Binder design against a transcription factor zinc-finger domain-containing protein

Target: MDEQSAVAPVQIPARAHAVGPGWQELLIRLHHQLCTLDPGYVLTGLKEKLGGLRVQVEAEGADRSSLRDAVAAAEAESVRTCEFCGAPGGVRTRNDVPGGWRMTVCDTCHGAWSAHDLMIIHGAVRDRRG

Starting antibody Fv, numbered sequentially along each chain: VH: QVQLQESGAEVMKPGASVKISCKATGYIITSNLMEWMKQRPGGGLEYIGEIFLRSGLTYYNEKFKGKATFTADTSSNTAYMQLSSLTSEDSAVYYCARELFGSSYWGQGTTLTVSS VL: DIELTQSPATLSVTPGDSVSLSCRASQSIDIVLHWYQQKSHEPPRLLIKYASERASGIPSRFSGSGSGTDFTLSINSVETEDFGMYFCGQKILLGSTFGGGTKLEIK

Modelled complex:
């Protein structure tokens, strides 16, 4: 029952790896916004789905609607931000697999992805050559 | 393949400044983030901070604010760290690192010796 | 701030022995804990990510376990190439923390 046994909240910086490196900067901005609203917020989910960022948080003490609004804005930004590299992008599939895995990608990364030079493993980008 | 090449060893006097470079080569799909670490002889790794190469956004560990300054040249895929007002406490090996494609990539290290 | 405490500071073993290295976090960090190997005059090499997932190319004799505050790196049947320093670390955005290290040396 001492303070050393208390569980610190898991927050966005600890789990940013759950999505591609191109979204790290927008996640930092979201984290700062959430900390301003509720320094003790808890991250309960962070993933990519259908090309977009999905973030779930719980409030410690702040108005939950303000946290949800900040999350919604970051999720909206994510579908315009290449998940691989962070450049402006859009939701696409590979040229050779129409209707397959959706991802937000810029033109350069879309080309590499469509040429099978990039792979997705557990939400992370992998270079097929390495 | 991705490689990070740091600038060579430096011997500096107290009070000087030094600029260490880290050039990424090999792969054309850029990671947006470069991290910097310090390791004193026989010691553990100490996080200095990070820079987002595309935007130039930086974050510094509080211990290194005013000591370290990061810059980048995206046209050459090179990140820089400047250390100012050097003291003997700054003698260490400095690493750049980035995560790319499920792997962690580290420069070879730059040894800095600060002595009178 | 999160502190990571590694123990023991030094392990002296004979090749073929099996060993366990400990890392304790000052507060829960879930599974956001990585293990690195560093040989003399080399940069660190990632061994285990997220407490238990081996990095690409890492031999199966390396394994990790734990969550929350207590983490273990196990090396089954130590080989001569395994001697060196081992660090645990929490690499996160806006800050990373590393343990002080465990030296694995030949007895």
């Amino acid at each position: 029952m001492d303070e050393q046994s208390a569980v610190a909240p898991v927050q966005i910086p600890a789990r940013a790896h759950a999505v591609g490196p191109g979204w790290q900067e927008l996640l930092i901005r979201l984290h700062h916004q959430l900390c301003t609203l509720d320094p003790g917020y808890v991250l309960t989910g962070l993933k990519e789905k259908l090309g977009g960022l999905r973030v779930q948080v719980e409030a410690e003490g702040a108005d939950r609607s303000s946290l949800r609004d900040a999350v919604a804005a970051a999720e909206a930004e994510s579908v315009r931000t290449c998940e691989f590299c962070g450049a402006p992008g859009g939701v696409r599939t590979r040229n050779d697999v129409p209707g397959g895995w959706r991802m937000t990608v810029c033109d350069t990364c879309h080309g590499a992805w469509s040429a099978h030079d990039l792979m997705i493993i557990h939400g992370a980008v992998r270079d097929r050559r390495g | 393949q991705v490689q990070l090449q740091e600038s060579g060893a430096e011997v500096m006097k107290p009070g000087a400044s030094v600029k260490i470079s880290c050039k990424a080569t090999g792969y054309i799909i850029t990671s947006n983030l470069m991290e910097w670490m310090k390791q004193r002889p026989g010691g553990g790794l100490e996080y200095i901070g990070e820079i987002f190469l595309r935007s130039g956004l930086t974050y510094y560990n509080e211990k290194f604010k005013g000591k370290a300054t990061f810059t980048a040249d995206t046209s050459s895929n090179t990140a820089y760290m400047q250390l100012s007002s050097l003291t003997s406490e700054d003698s260490a090996v400095y690493y750049c690192a980035r995560e790319l494609f499920g792997s962690s990539y580290w420069g070879q290290g730059t040894t800095l010796t600060v002595s009178s | 701030d999160i502190e990571l405490t590694q123990s023991p500071a030094t392990l002296s073993v004979t090749p073929g022995d099996s060993v366990s290295l400990s890392c304790r976090a000052s507060q829960s960090i879930d599974i956001v804990l990585h293990w690195y190997q560093q040989k003399s005059h080399e940069p660190p090499r990632l061994l285990i990510k997220y407490a238990s997932e081996r990095a690409s190319g890492i031999p199966s004799r390396f394994s990790g376990s734990g969550s929350g505050t207590d983490f273990t790196l196990s090396i089954n049947s130590v080989e001569t190439e395994d001697f060196g320093m081992y660090f645990c670390g929490q690499k996160i955005l806006l800050g990373s923390t590393f343990g002080g290290g465990t030296k694995l040396e030949i007895k």

All structures and outcomes here are computational predictions, and none has been tested experimentally.

1. Problem: The starting design is the first template. Its light-chain Q27 grazes target A8. Is predicted binding lower or higher after Q27E?

Solution: Neither; essentially the same, so the template stays. E27 also only grazes A8, suggesting that this contact matters little. The pose shifts, and heavy-chain Y27 loses its contacts with target D127 and R129.

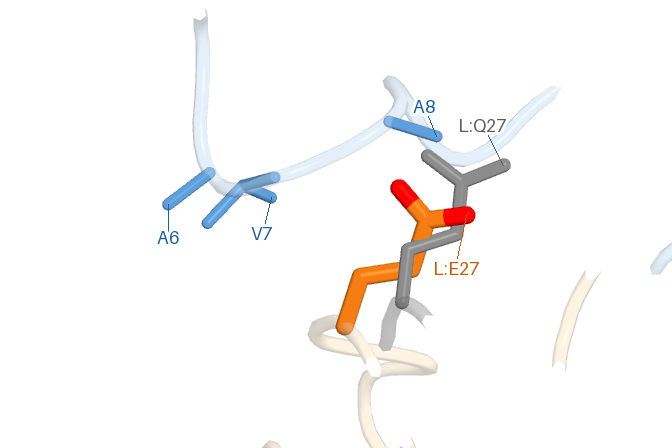
Light-chain Q27E near target A6, V7 and A8, with the old side chain gray, the new one orange and target residues blue. These views use one predicted model apiece and draw its polar contacts as dashes; only those that persist from model to model count as bonds in the text.

2. Problem: Light-chain Y50 lies against target H17 and hydrogen-bonds to it. What's Y50W likely to do to binding?

Solution: Likely enhance it, and this variant becomes the template. W50 gives up that hydrogen bond but reaches both H17 and H122. Its broader ring may cover the histidines better, outweighing the loss of light-chain D30's salt bridge to target R15 as the pose shifts.

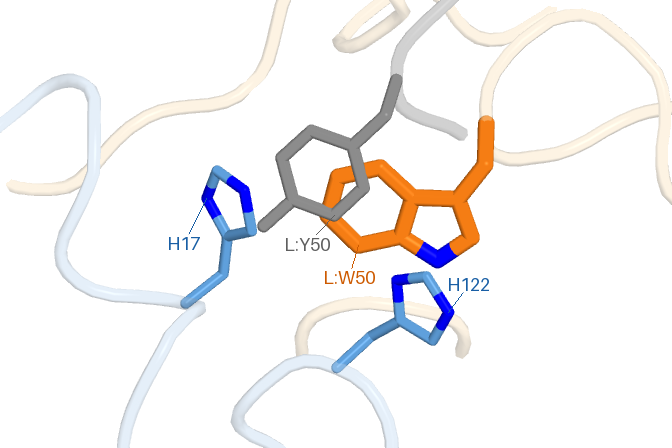
Light-chain Y50W with target H17 and H122.

3. Problem: Heavy-chain I29 touches target L118, F52 touches Q24, E25 and I28, and L57 touches I28. Light-chain L93 nestles among target P13, A16, Q24 and I28, with a backbone hydrogen bond to P13. Does heavy-chain I29A/F52M/L57H with light-chain L93I damage the interface?

Solution: Yes, binding likely suffers badly, and the template stays. The variant cannot be placed reliably on the target. Disturbing several hydrophobic contacts at once may be responsible, but no swap can be singled out.

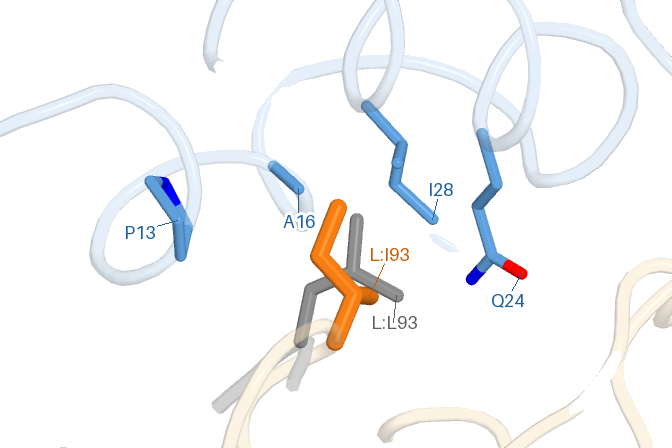
Light-chain L93I with target P13, A16, Q24 and I28.

4. Problem: Heavy-chain I29 rests on target L118. How would I29L change the interaction?

Solution: It likely wouldn't change it, so I29 is kept. L29 only brushes target C85, T108 and C109, while light-chain K49 comes near the like-charged target R126. Reshaping a hydrophobic side chain of this size appears to gain nothing.

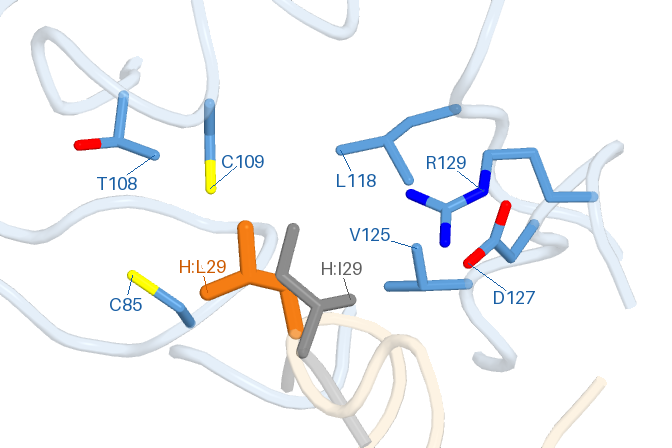
Heavy-chain I29L near target C85, T108, C109 and L118.

5. Problem: Heavy-chain F52 covers target Q24, E25 and I28. What is the net effect on binding when the template takes F52N?

Solution: A predicted net loss, so F52 remains. N52 hydrogen-bonds to E25 in a different pose. That bond probably cannot replace nonpolar packing against this helix.

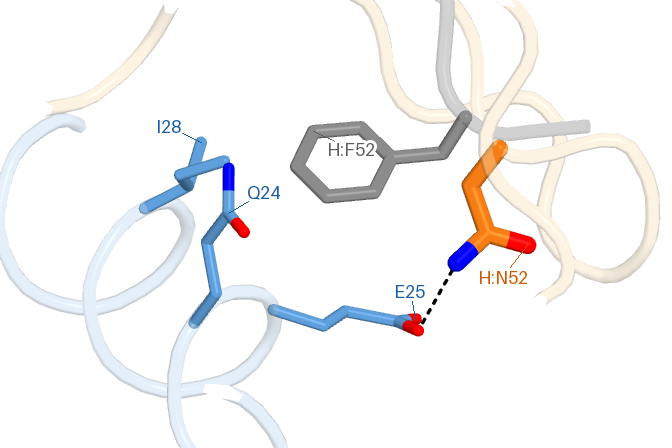
Heavy-chain F52N with target Q24, E25 and I28.

6. Problem: Heavy-chain Y27 skims target D127, R129 and G130, and T30 touches V125. Light-chain I92 contacts target P13 and A14, while L93 sits among P13, A16, Q24 and I28. Evaluate the effect on affinity of heavy-chain Y27N/T30W with light-chain I92M/L93D.

Solution: Predicted affinity falls sharply, and the template stands. In a shifted pose, W30 reaches target F84, C109, L118 and V125, but N27 and M92 make only glancing contact and D93 has no stable partner. Charge at the largely nonpolar L93 site is a plausible cause, though it is not isolated.

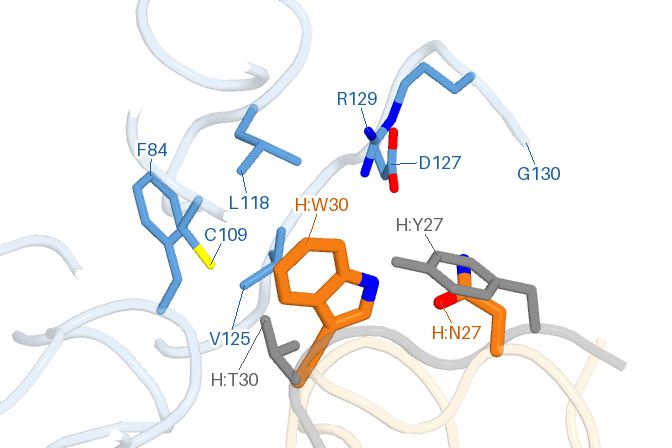
Heavy-chain Y27N/T30W near target F84, C109, L118, V125 and D127.

7. Problem: Light-chain W50 spans target H17 and H122. Is predicted binding lower or higher after W50T?

Solution: Much lower, so W50 stays. The pose shifts and T50 keeps only H122. Threonine is presumably too small to cover both histidines, and new contacts from heavy-chain F101 to target V125 and D127 do not compensate.

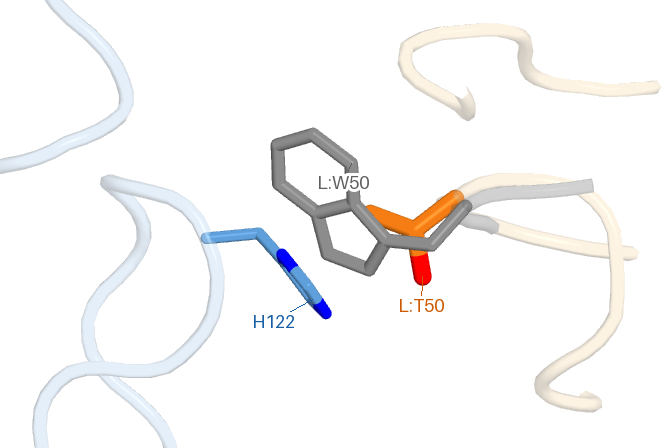
Light-chain W50T near target H122, with the old binder overlaid on the new pose.

8. Problem: Light-chain W50 still lies against target H17 and H122. What's W50Q likely to do to binding?

Solution: Likely diminish it, and the template is unchanged. Q50 holds neither histidine steadily. Together with the tyrosine and threonine results, this suggests that the site rewards a broad aromatic surface.

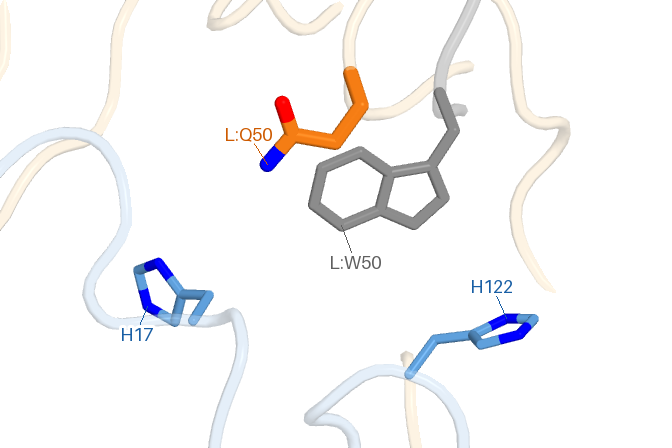
Light-chain W50Q with target H17 and H122.

9. Problem: Heavy-chain F52 contacts target Q24, E25 and I28, and F101 contacts H17 and G123. Light-chain Q27 touches target V7 and hydrogen-bonds to the A8 backbone, while W50 meets H17 and H122. Can you tell whether heavy-chain F52N/F101Y with light-chain Q27K/W50Q damages the interface?

Solution: Yes, binding likely suffers severely, so the template is retained. No reliable pose emerges. F52N and W50Q are each unfavorable alone and may compound here, leaving the other swaps' effects unknown.

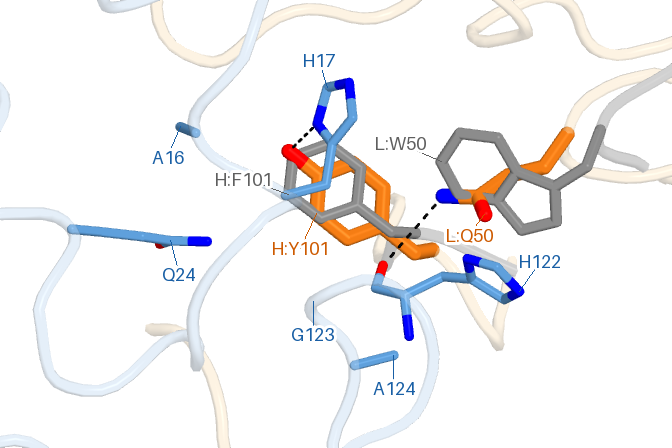
Heavy-chain F101Y and light-chain W50Q near target A16, H17, H122 and G123.

10. Problem: Heavy-chain Y27 lightly touches target D127, R129 and G130. How would Y27W change the interaction?

Solution: It would likely weaken it, so Y27 stays. W27 finds no lasting contact, the pose shifts, and heavy-chain L57 leaves target I28. The larger ring may fit poorly at this polar edge.

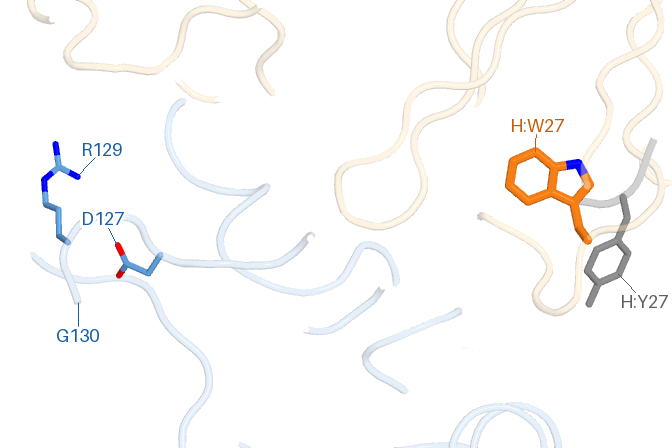
Heavy-chain Y27W with target D127, R129 and G130.

11. Problem: Heavy-chain G102, in CDR-H3, makes no persistent target contact. What is the net effect of G102A on binding?

Solution: A predicted net gain, making this the template. A102 has no persistent contact either, so contacts do not explain the result. Alanine might steady the loop by restricting its backbone.

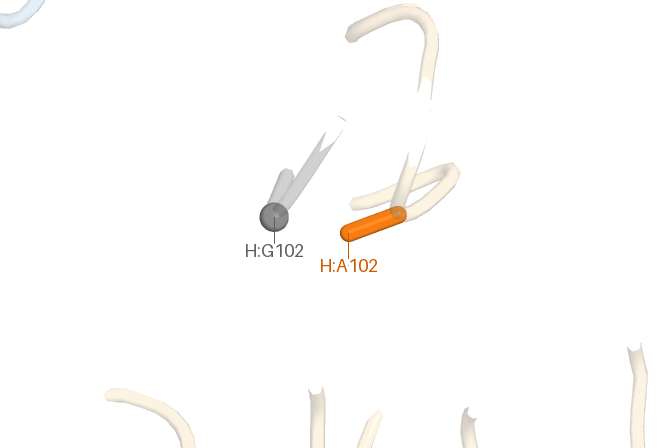
Heavy-chain G102A, with no target residue close enough to draw.

12. Problem: Heavy-chain L57 now touches target E25, and L100 touches Q24. Light-chain I92 meets target P13 and A14, and L93 meets P13, A16, Q24 and I28. Evaluate the effect on affinity of heavy-chain L57Q/L100V with light-chain I92V/L93I.

Solution: Predicted affinity drops steeply, and the template stays. Q57 and V92 keep only faint contacts, and V100 has no steady one. I93 still packs well but lacks leucine's backbone hydrogen bond to P13. The pose shifts, and heavy-chain F101 leaves target A16, H17 and G123. These losses may all contribute.

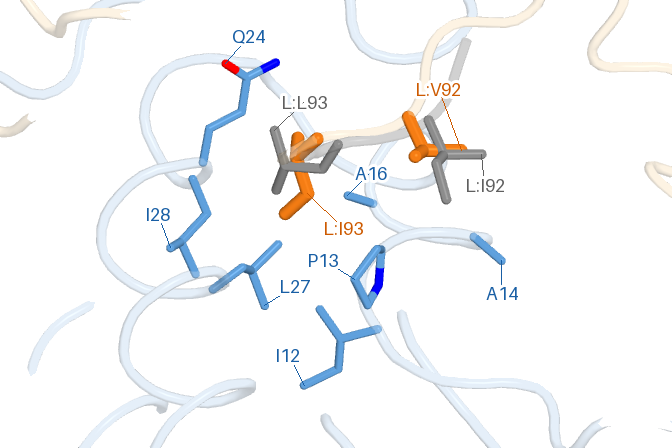
Light-chain I92V/L93I near target P13, A14, A16, Q24, L27 and I28.

13. Problem: Heavy-chain I29 contacts target C109 and L118, T30 contacts V125, F52 contacts Q24, E25 and I28, and L100 contacts Q24. Is predicted binding lower or higher after I29F/T30A/F52L/L100K?

Solution: Higher, and this variant becomes the template. F29 spreads across target F84, C109, L118 and V125. A30 keeps V125, L52 keeps E25 and I28, and K100 just grazes Q24. Fuller coverage of the hydrophobic patch by F29 is a plausible reason, but the swaps are only tested together.

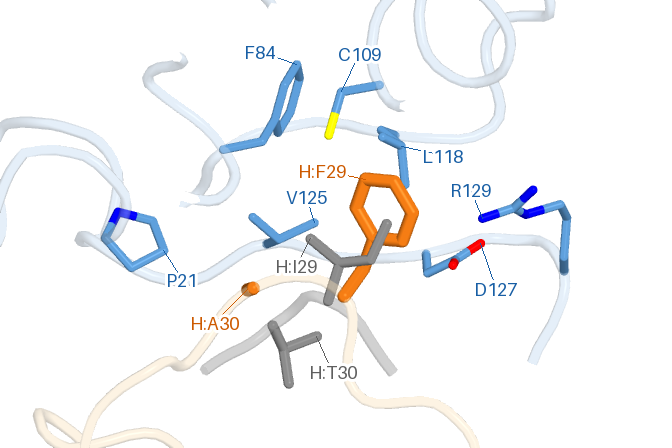
Heavy-chain I29F/T30A near target F84, C109, L118 and V125.

14. Problem: Heavy-chain Y27 brushes target D127 and R129, N32 has no steady partner, and R54 hydrogen-bonds to the target C85 backbone while touching G86 and A87. Light-chain L93 contacts target P13, A16, Q24 and I28. What's heavy-chain Y27P/N32S/R54A with light-chain L93G likely to do to binding?

Solution: Likely diminish it greatly, so the template stands. The pose changes, with P27, S32 and A54 making no stable contact and G93 offering only a backbone hydrogen bond to Q24. Losing the R54 and L93 side chains probably matters, though their shares cannot be separated.

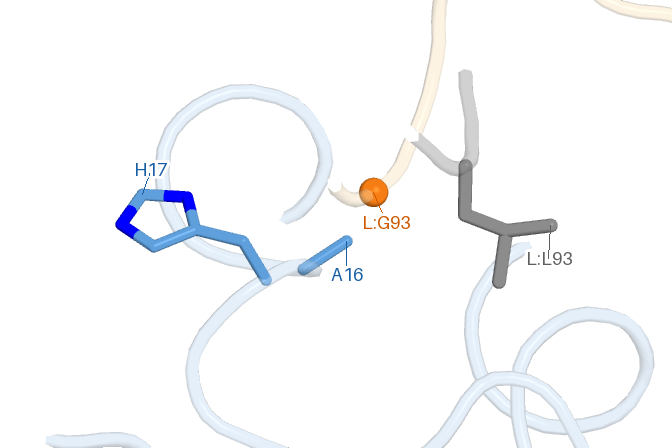
Light-chain L93G near target A16 and H17, with the old binder overlaid on the new pose.

The best design is variant 13, predicted to bind far better than the start. It carries light-chain Y50W and heavy-chain I29F/T30A/F52L/L100K/G102A: VH: QVQLQESGAEVMKPGASVKISCKATGYIFASNLMEWMKQRPGGGLEYIGEILLRSGLTYYNEKFKGKATFTADTSSNTAYMQLSSLTSEDSAVYYCAREKFASSYWGQGTTLTVSS VL: DIELTQSPATLSVTPGDSVSLSCRASQSIDIVLHWYQQKSHEPPRLLIKWASERASGIPSRFSGSGSGTDFTLSINSVETEDFGMYFCGQKILLGSTFGGGTKLEIK

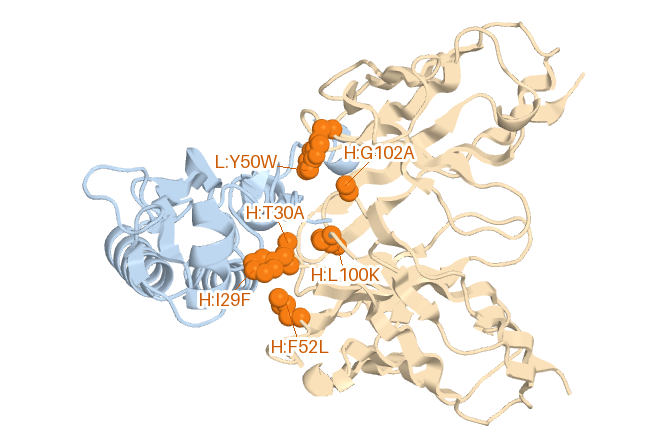
The final complex, with the target pale blue, the binder pale orange and side chains that differ from the start as orange spheres.

The predictions favor tryptophan at light-chain 50 against target H17 and H122, with heavy-chain F101 alongside on A16, H17 and G123. They favor a nonpolar side chain at heavy-chain 52 against target E25 and I28, and alanine over glycine at heavy-chain 102.

With less direct support, they favor phenylalanine at heavy-chain 29 on the target's F84, C109, L118 and V125 patch. They also favor keeping light-chain I92 and L93 around target P13, and heavy-chain R54 and S55 for hydrogen bonds to target C85 and E25.

The predicted liabilities are smaller polar residues at light-chain 50, asparagine at heavy-chain 52 and tryptophan at heavy-chain 27. Replacing light-chain L93 also looks risky: every such variant fares far worse, although each carries other swaps too.